Designing a minibinder against trigger factor

The target is trigger factor from Silicimonas, possibly a single domain of it.

Target sequence: MAGLSSLWALNGEWHLSRRIVHGDGSTATLEGKAVFARSGPRLIQDETGILTLDGSELEATQRYVWERAGPLLQVYFSDMRPFHAIPLNVVAPEAVHLCAPDRYEVAYDFENWPFWRSVWRVEGPRKDYVMTTTYDQSGREP

Starting binder: MRYESRYAIVEVDEEEIEVTLKPGFNEEGLEELYEFLAGQGISPKRAEEIIRLLRKAASYPGQIRGKFPAHQ

Predicted structure:
């Protein structure tokens, strides 16, 4: 696969597995699902799962909105503030989101579609972590 | 009793504490949460246990929701 050829390639339900590693060595994991659903020209990414941290389980949710902007896929927070953007037709696109004093860097990897991955590296005065998420559509047994 | 701030939504009854952390939750929010729990009669030990866990969870970029027994 040479990267996402359209916004709609993401449409559907994905099993996700996430690992968060902090600079102090502590870790958290999340198992859950992401649903990408079309709403007009936008694709709504709703993630839900169970975050496991120090032996405790917490419900975790995220919502992002995706929209095509020419050669780019623009990603927004749920309140439509800009987050980051990645180009279509690039197998491993990267992006940066600056939210002073924090810096968020992401690298996507679509090489093994429909298995794909994102890696977020987050750095700031009170934040230092790497968050790796794998997405897989093929494991859906009810 | 329900409490909502820019940092969190908290519901407490005789059996259960439910906390929803909003994105951007910080140490000021943790202090407010502790004070609210204390005001609802949650023991200092139990409140500290909950706050310790939520402090670690606050680095998660999305919304976090936990349910905790009011007594341990």
């Amino acid at each position: 696969m040479a990267g996402l050829s359209s916004l709609w390639a993401l449409n559907g339900e994905w099993h996700l597995s996430r690992r968060i590693v902090h600079g102090d060595g502590s870790t958290a994991t999340l198992e859950g699902k992401a649903v990408f659903a079309r709403s007009g020209p936008r694709l709504i990414q709703d993630e839900t799962g169970i975050l496991t941290l120090d032996g405790s389980e917490l419900e975790a949710t995220q919502r992002y909105v995706w929209e095509r902007a020419g050669p780019l896929l623009q990603v927004y927070f749920s309140d439509m503030r800009p987050f980051h953007a990645i180009p279509l037709n690039v197998v491993a696109p990267e992006a940066v989101h600056l939210c002073a004093p924090d810096r968020y860097e992401v690298a996507y990897d679509f090489e093994n579609w429909p298995f794909w991955r994102s890696v977020w590296r987050v750095e700031g005065p009170r934040k230092d972590y790497v968050m790796t998420t794998t997405y897989d559509q093929s494991g859906r047994e009810p | 009793m329900r409490y909502e701030s820019r940092y969190a939504i908290v519901e407490v009854d005789e059996e259960e504490i439910e906390v929803t952390l909003k994105p951007g939750f910080n140490e000021e929010g943790l202090e407010e949460l502790y004070e609210f729990l204390a005001g609802q009669g949650i023991s200092p030990k139990r409140a500290e246990e909950i706050i310790r866990l939520l402090r670690k969870a606050a680095s998660y970029p999305g919304q976090i929701r936990g349910k905790f027994p009011a007594h341990q």

All structures and outcomes here are computed predictions, and none has been confirmed by experiment.

In which direction does P61T/I64R push predicted binding? Result: Sharply downward. Binder loop residue 61 trades packing against target M131 for a backbone hydrogen bond to target Q62. In the adjoining strand, arginine gives up isoleucine's hydrophobic contact with target L58 and A60 for little in return. The starting design remains the incumbent, the best so far.

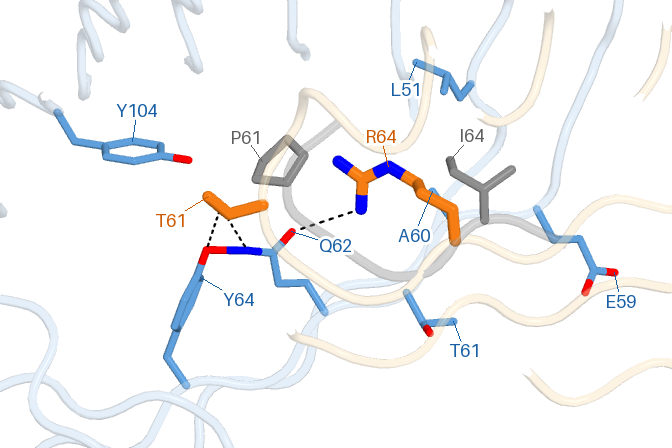
P61T/I64R near target A60 and Q62, with old side chains gray, new ones orange and target residues blue. Throughout, dashed lines are the polar contacts of just the one model drawn; the text goes by what most predictions agree on, which may be fewer bonds.

What does K56D/F68L do to modelled binding? Result: It impairs it. The binder's helical K56 loses its salt bridge to target D54, leaving two negative charges close together, and the pose shifts. Leucine keeps F68's contact with target L58, so repulsion seems the likelier problem.

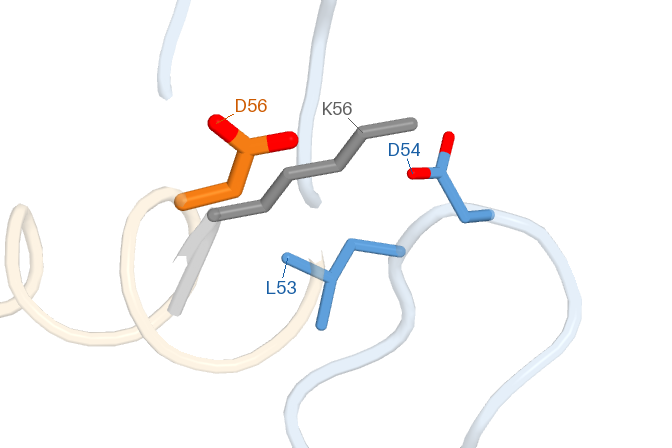
K56D beside target L53 and D54.

Is Q63I/I64E predicted to favor binding or disfavor it? Result: It favors it. The binder repositions, and the backbone hydrogen bond to target T61 passes from residue 63 to 64. Both new side chains lie against target Q62, and the glutamate hydrogen-bonds to target S78. This mutant becomes the incumbent.

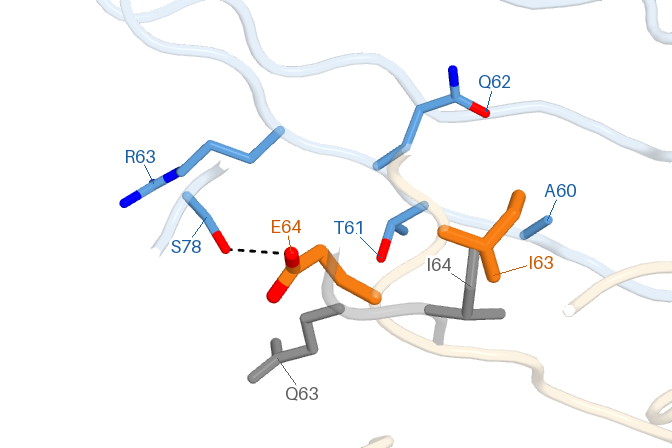
Q63I/I64E near target T61, Q62 and S78, with the old binder overlaid on the new pose.

Is P61L/E64I expected to bind less or more avidly than the incumbent? Result: Far less avidly. Leucine still touches target F83 and Y104 but lacks proline's backbone bond to target Y64. Isoleucine returns to target L58 and A60, and the strand slips back to its earlier pairing, apparently undoing the previous gain.

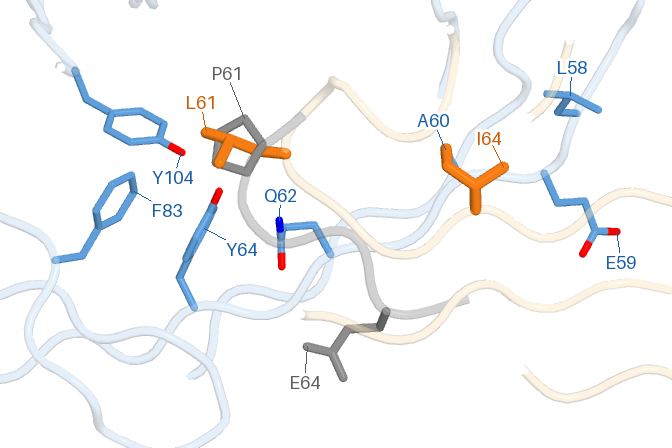
P61L/E64I among target L58, A60, F83 and Y104.

Does P61V/R65E improve the fit at the interface? Result: No, predicted binding worsens greatly. In the incumbent, P61 nestles against target F83 and Y104, and R65 pairs its backbone with target T61. The mutant cannot be placed reliably, so its contacts are unknown.

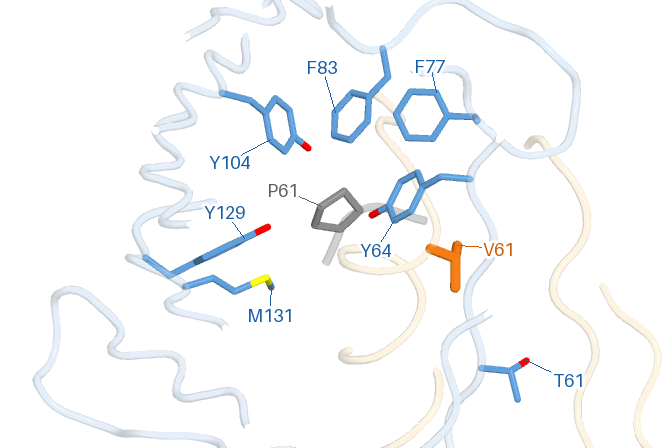
P61V overlaid on the earlier pose, near target Y64, F83 and Y104.

Is predicted binding preserved, improved or reduced following Y60N/R65H? Result: Greatly reduced. Again, no dependable pose emerges. Binder Y60 normally fills a largely hydrophobic site including target I20, L51, Y129 and M131 and hydrogen-bonds to target H22. Asparagine is probably too small and polar to substitute, though R65H may contribute.

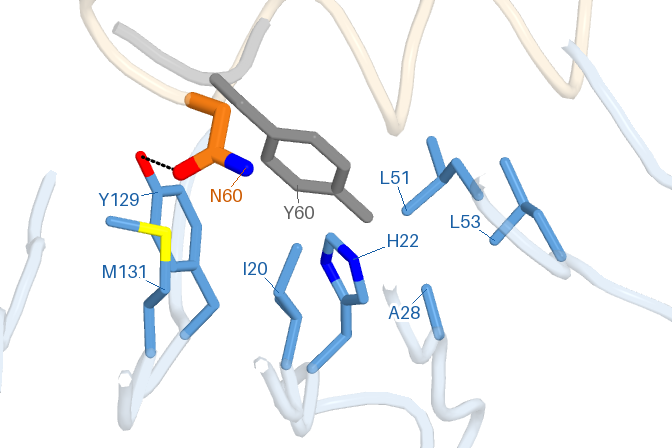
Y60N among target I20, H22, Y129 and M131.

Which way does A8F/R65S move modelled binding? Result: Upward. Serine keeps the strand's backbone pairing with target T61 and adds further hydrogen bonding to it, plausibly because a small hydroxyl side chain fits close to the threonine. Binder residue 8 has no lasting target contact before or after, but could act indirectly. Both swaps carry forward.

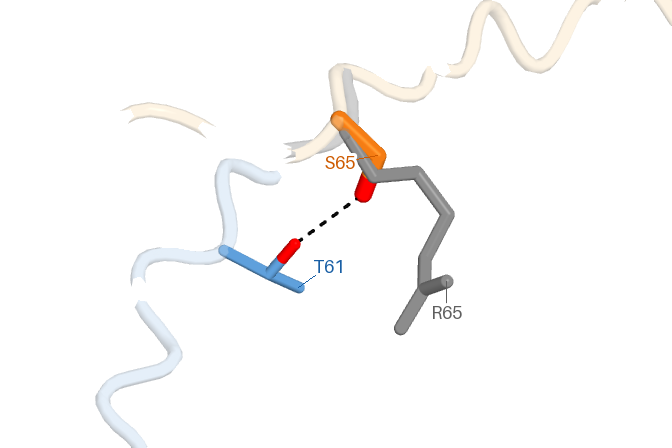
R65S beside target T61.

How does K56E/S65R affect predicted binding? Result: It leaves it about unchanged. Arginine forfeits serine's extra bonds to target T61, while residue 56 switches its hydrogen bond from target S26 to H22. New packing elsewhere, including binder K67 against target E59, may compensate. The incumbent stays.

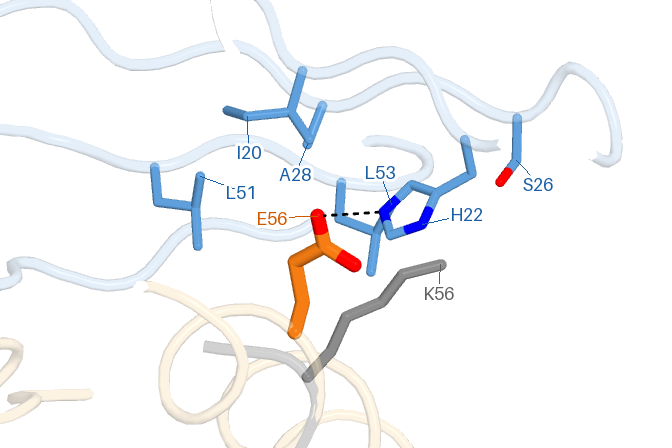
K56E near target H22, S26 and A28.

Do the predictions favor L53N/G62N or disfavor it? Result: They strongly disfavor it. Binder G62 loses its backbone pairing with target R63, and asparagine instead leans on target Q62 and Y64; the loop may need glycine's flexibility. On the binder helix, N53 gains a hydrogen bond to target S56 but puts a polar group against hydrophobic target L53.

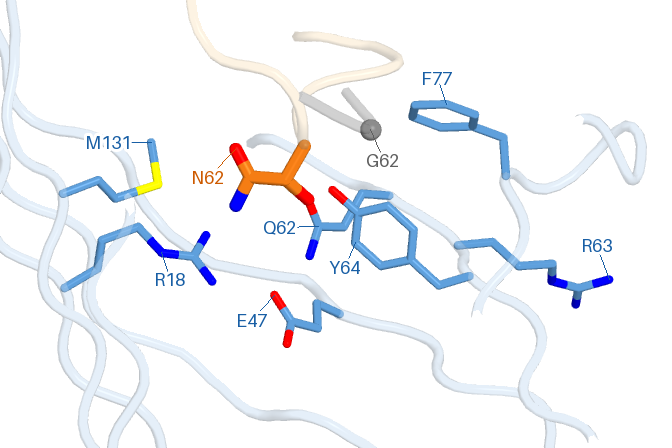
G62N near target Q62, R63 and Y64.

Is I63L/G66V predicted to bind less or more avidly than the incumbent? Result: More avidly. Where glycine only grazed the target, valine rests on target L58, supplying a hydrophobic side chain well suited to a strand. Residue 63 loosens its contact with target Q62, so valine looks the likelier contributor, though neither swap is tested alone. Both join the incumbent.

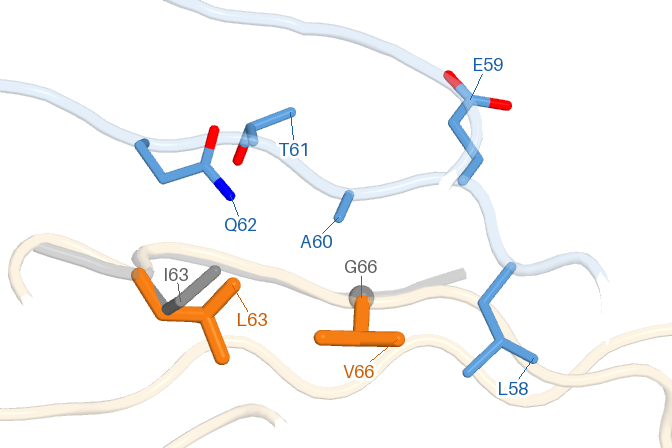
I63L/G66V along target L58, A60 and Q62.

Does L63Q/E64I improve complementarity? Result: No, modelled binding is much worse. Glutamine takes over the hydrogen bond to target S78, but residue 64 loses its backbone pairing with target T61. Binder Y60 also loses its packing on target I20 and its bond to target H22, suggesting a disturbance across the loop.

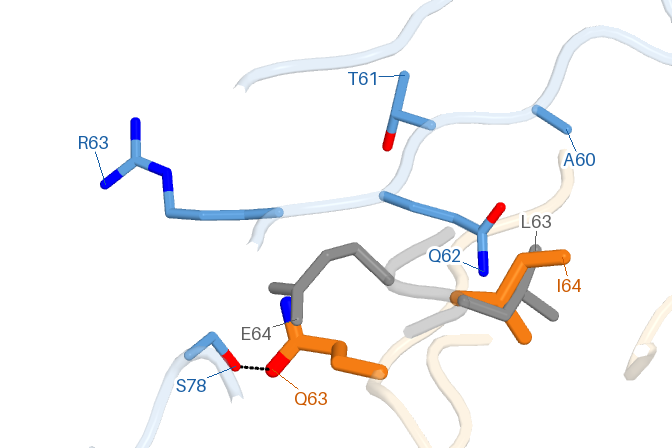
L63Q/E64I near target T61, Q62 and S78.

Is expected binding preserved, improved or reduced with R52K/A57F? Result: Reduced, by a lot. Lysine fails to keep arginine's salt bridge to target D54. Phenylalanine presses against target L51 and A60, whereas alanine made little contact. The ring may be too bulky for this helix position, but the contacts alone do not explain so large a drop.

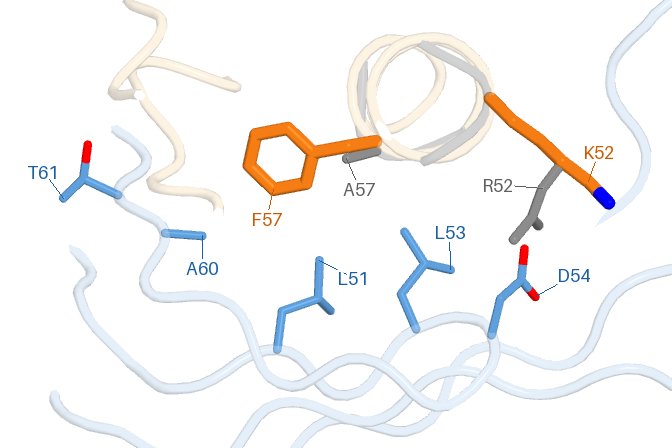
R52K/A57F near target L51, D54 and A60.

In which direction does E64V/S65Q push computed binding? Result: Nowhere much, and the incumbent holds. The side-chain hydrogen bonds to target S78 and T61 disappear, yet both binder residues keep their backbone pairing with T61. That pairing seems to matter more than the side chains do.

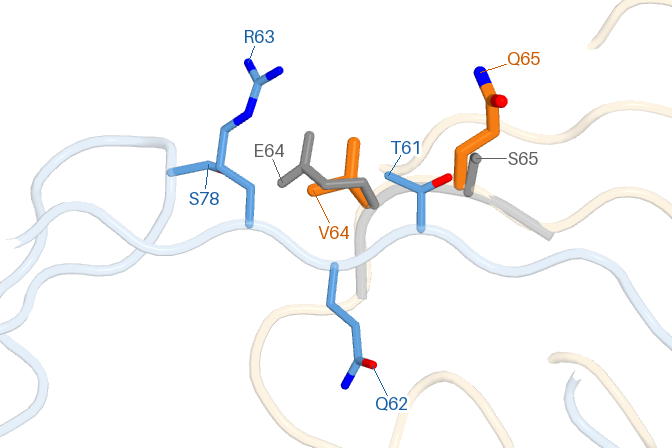
E64V/S65Q beside target T61, R63 and S78.

What does P61D/K67R do to predicted binding? Result: It weakens it. Aspartate gains hydrogen bonds and a salt bridge to target K127 but loses proline's contact with target F83. Arginine reproduces lysine's interactions with target E59, so the likelier cost is placing a charge among aromatic rings or losing proline's rigidity.

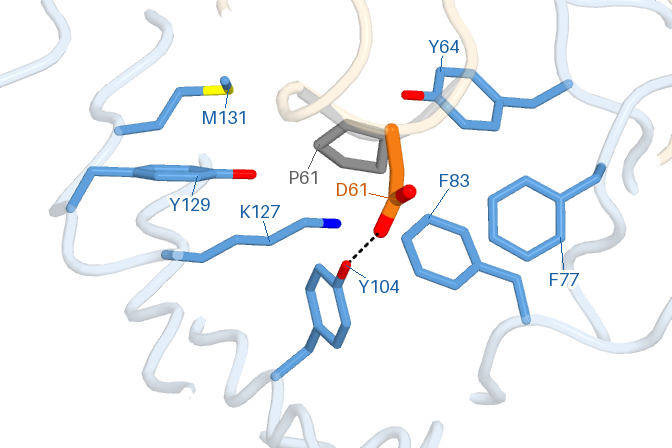
P61D among target F83, Y104 and K127.

Does Y60W/E64H favor or disfavor modelled binding? Result: It disfavors it. Tryptophan retains tyrosine's contacts and also reaches target A28, L51 and L53. Histidine keeps the backbone pairing with target T61 but lets go of target R63 and S78. The contacts give no clear cause, and extra packing is evidently no guarantee of a gain.

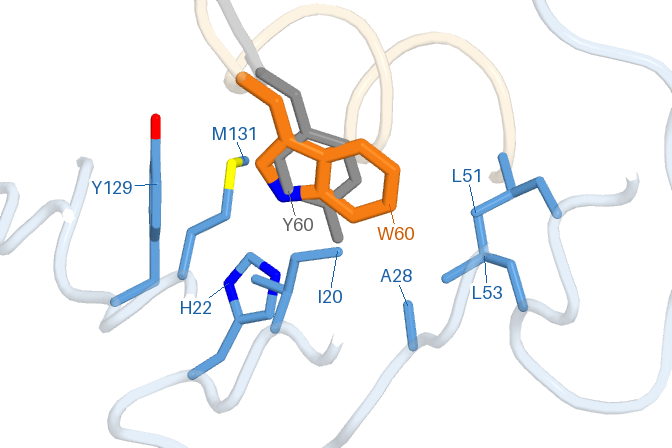
Y60W among target H22, A28, L51 and L53.

Should we expect Y60Q/K67T to bind less or more avidly than the incumbent? Result: Less avidly. Of tyrosine's partners, glutamine keeps only target I20. Threonine maintains backbone pairing with target E59 but loses lysine's packing and salt bridge there. Either loss could account for the decline.

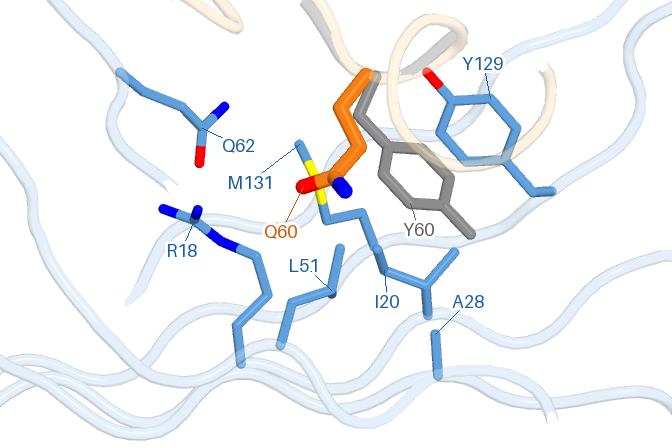
Y60Q near target I20, Y129 and M131.

Does S59D/E64I make the interface more complementary? Result: No, predicted binding is essentially unchanged. Aspartate keeps serine's contacts with target K127 and Y129. Isoleucine drops the bond to target S78 but this time preserves backbone pairing with target T61, suggesting that the earlier E64I losses depended on the accompanying swaps or the surrounding sequence. Neither swap is kept.

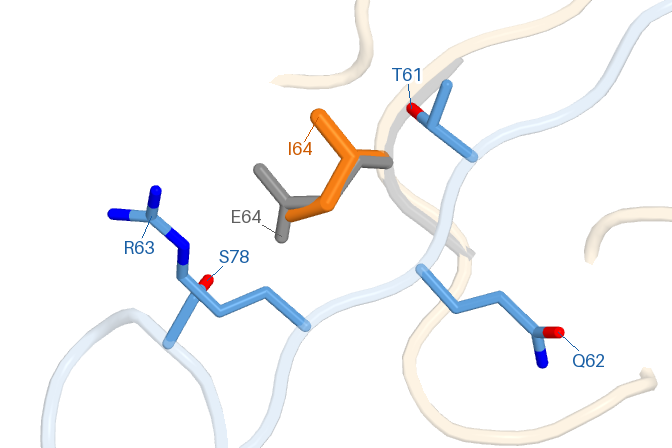
E64I beside target T61, Q62 and R63.

Is modelled binding preserved, improved or reduced after R52A/E64R? Result: Roughly preserved, so the incumbent stays. Alanine removes the salt bridge to target D54, and R64 holds its pairing with target T61 despite the like charge of target R63 nearby. The bridge appears dispensable, which points to A57F as the probable trouble in R52K/A57F.

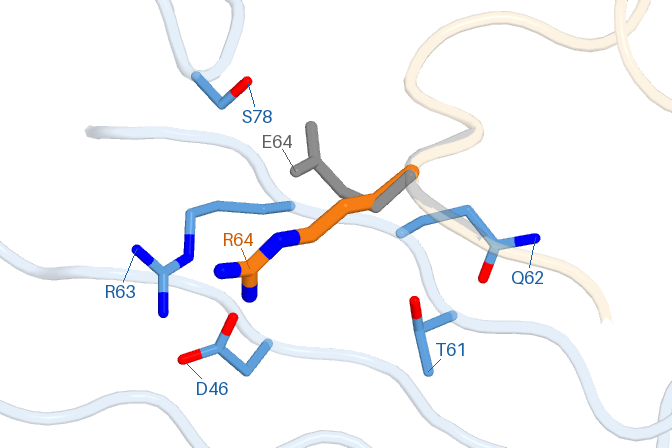
E64R near target T61, R63 and S78.

Which way does K56R/V66M shift predicted binding? Result: It stays about level. Arginine moves residue 56's salt bridge from target D54 to D24 and adds a hydrogen bond to target H22. Methionine keeps valine's contact with target L58 and extends to target A60. These look like even exchanges, and neither is adopted.

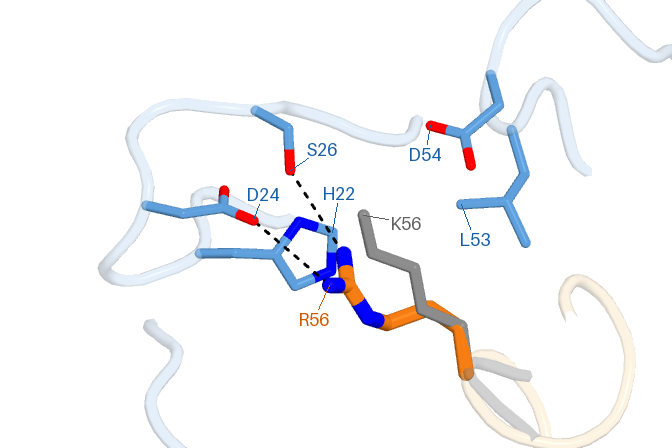
K56R near target H22, D24 and D54.

The best design overall is the incumbent reached with I63L/G66V. Relative to the start it carries A8F/Q63L/I64E/R65S/G66V, and it is predicted to bind far better, with a confidently modelled interface.

Final binder: MRYESRYFIVEVDEEEIEVTLKPGFNEEGLEELYEFLAGQGISPKRAEEIIRLLRKAASYPGLESVKFPAHQ

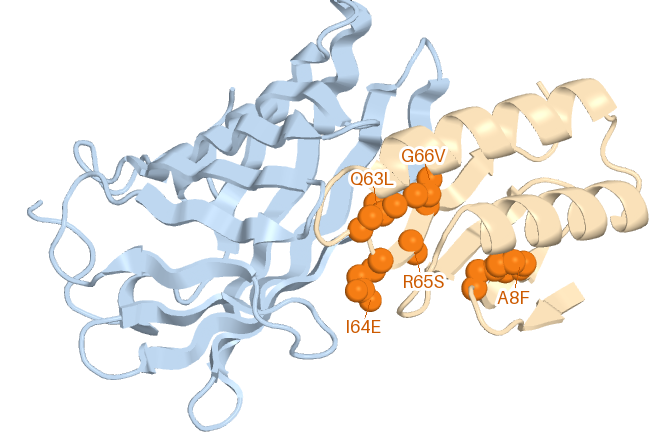
The final complex, with the target pale blue, the binder pale orange and side chains changed from the start as orange spheres.

The predictions favor a binder that pairs its backbone with the target's strand, through binder G62 to target R63, residues 64 and 65 to target T61, and K67 to target E59. Position 64 can accept acidic, basic or hydrophobic side chains provided that pairing survives. Serine suits 65 without being essential, valine or methionine at 66 covers target L58, and a positive charge at 67 complements target E59.

They also favor tyrosine at binder position 60, against target I20, H22, Y129 and M131, and proline at 61, against target F83 and Y104. Every mutant replacing either fares worse, though each carries a second swap. On the binder helix, they lean toward leucine at 53, a long charged side chain at 56 and a small one at 57. The changes they suggest avoiding are aspartate at 56, a bulky ring at 57, and anything that disturbs the binder's Y60, P61 and G62 loop or pulls its strand out of register.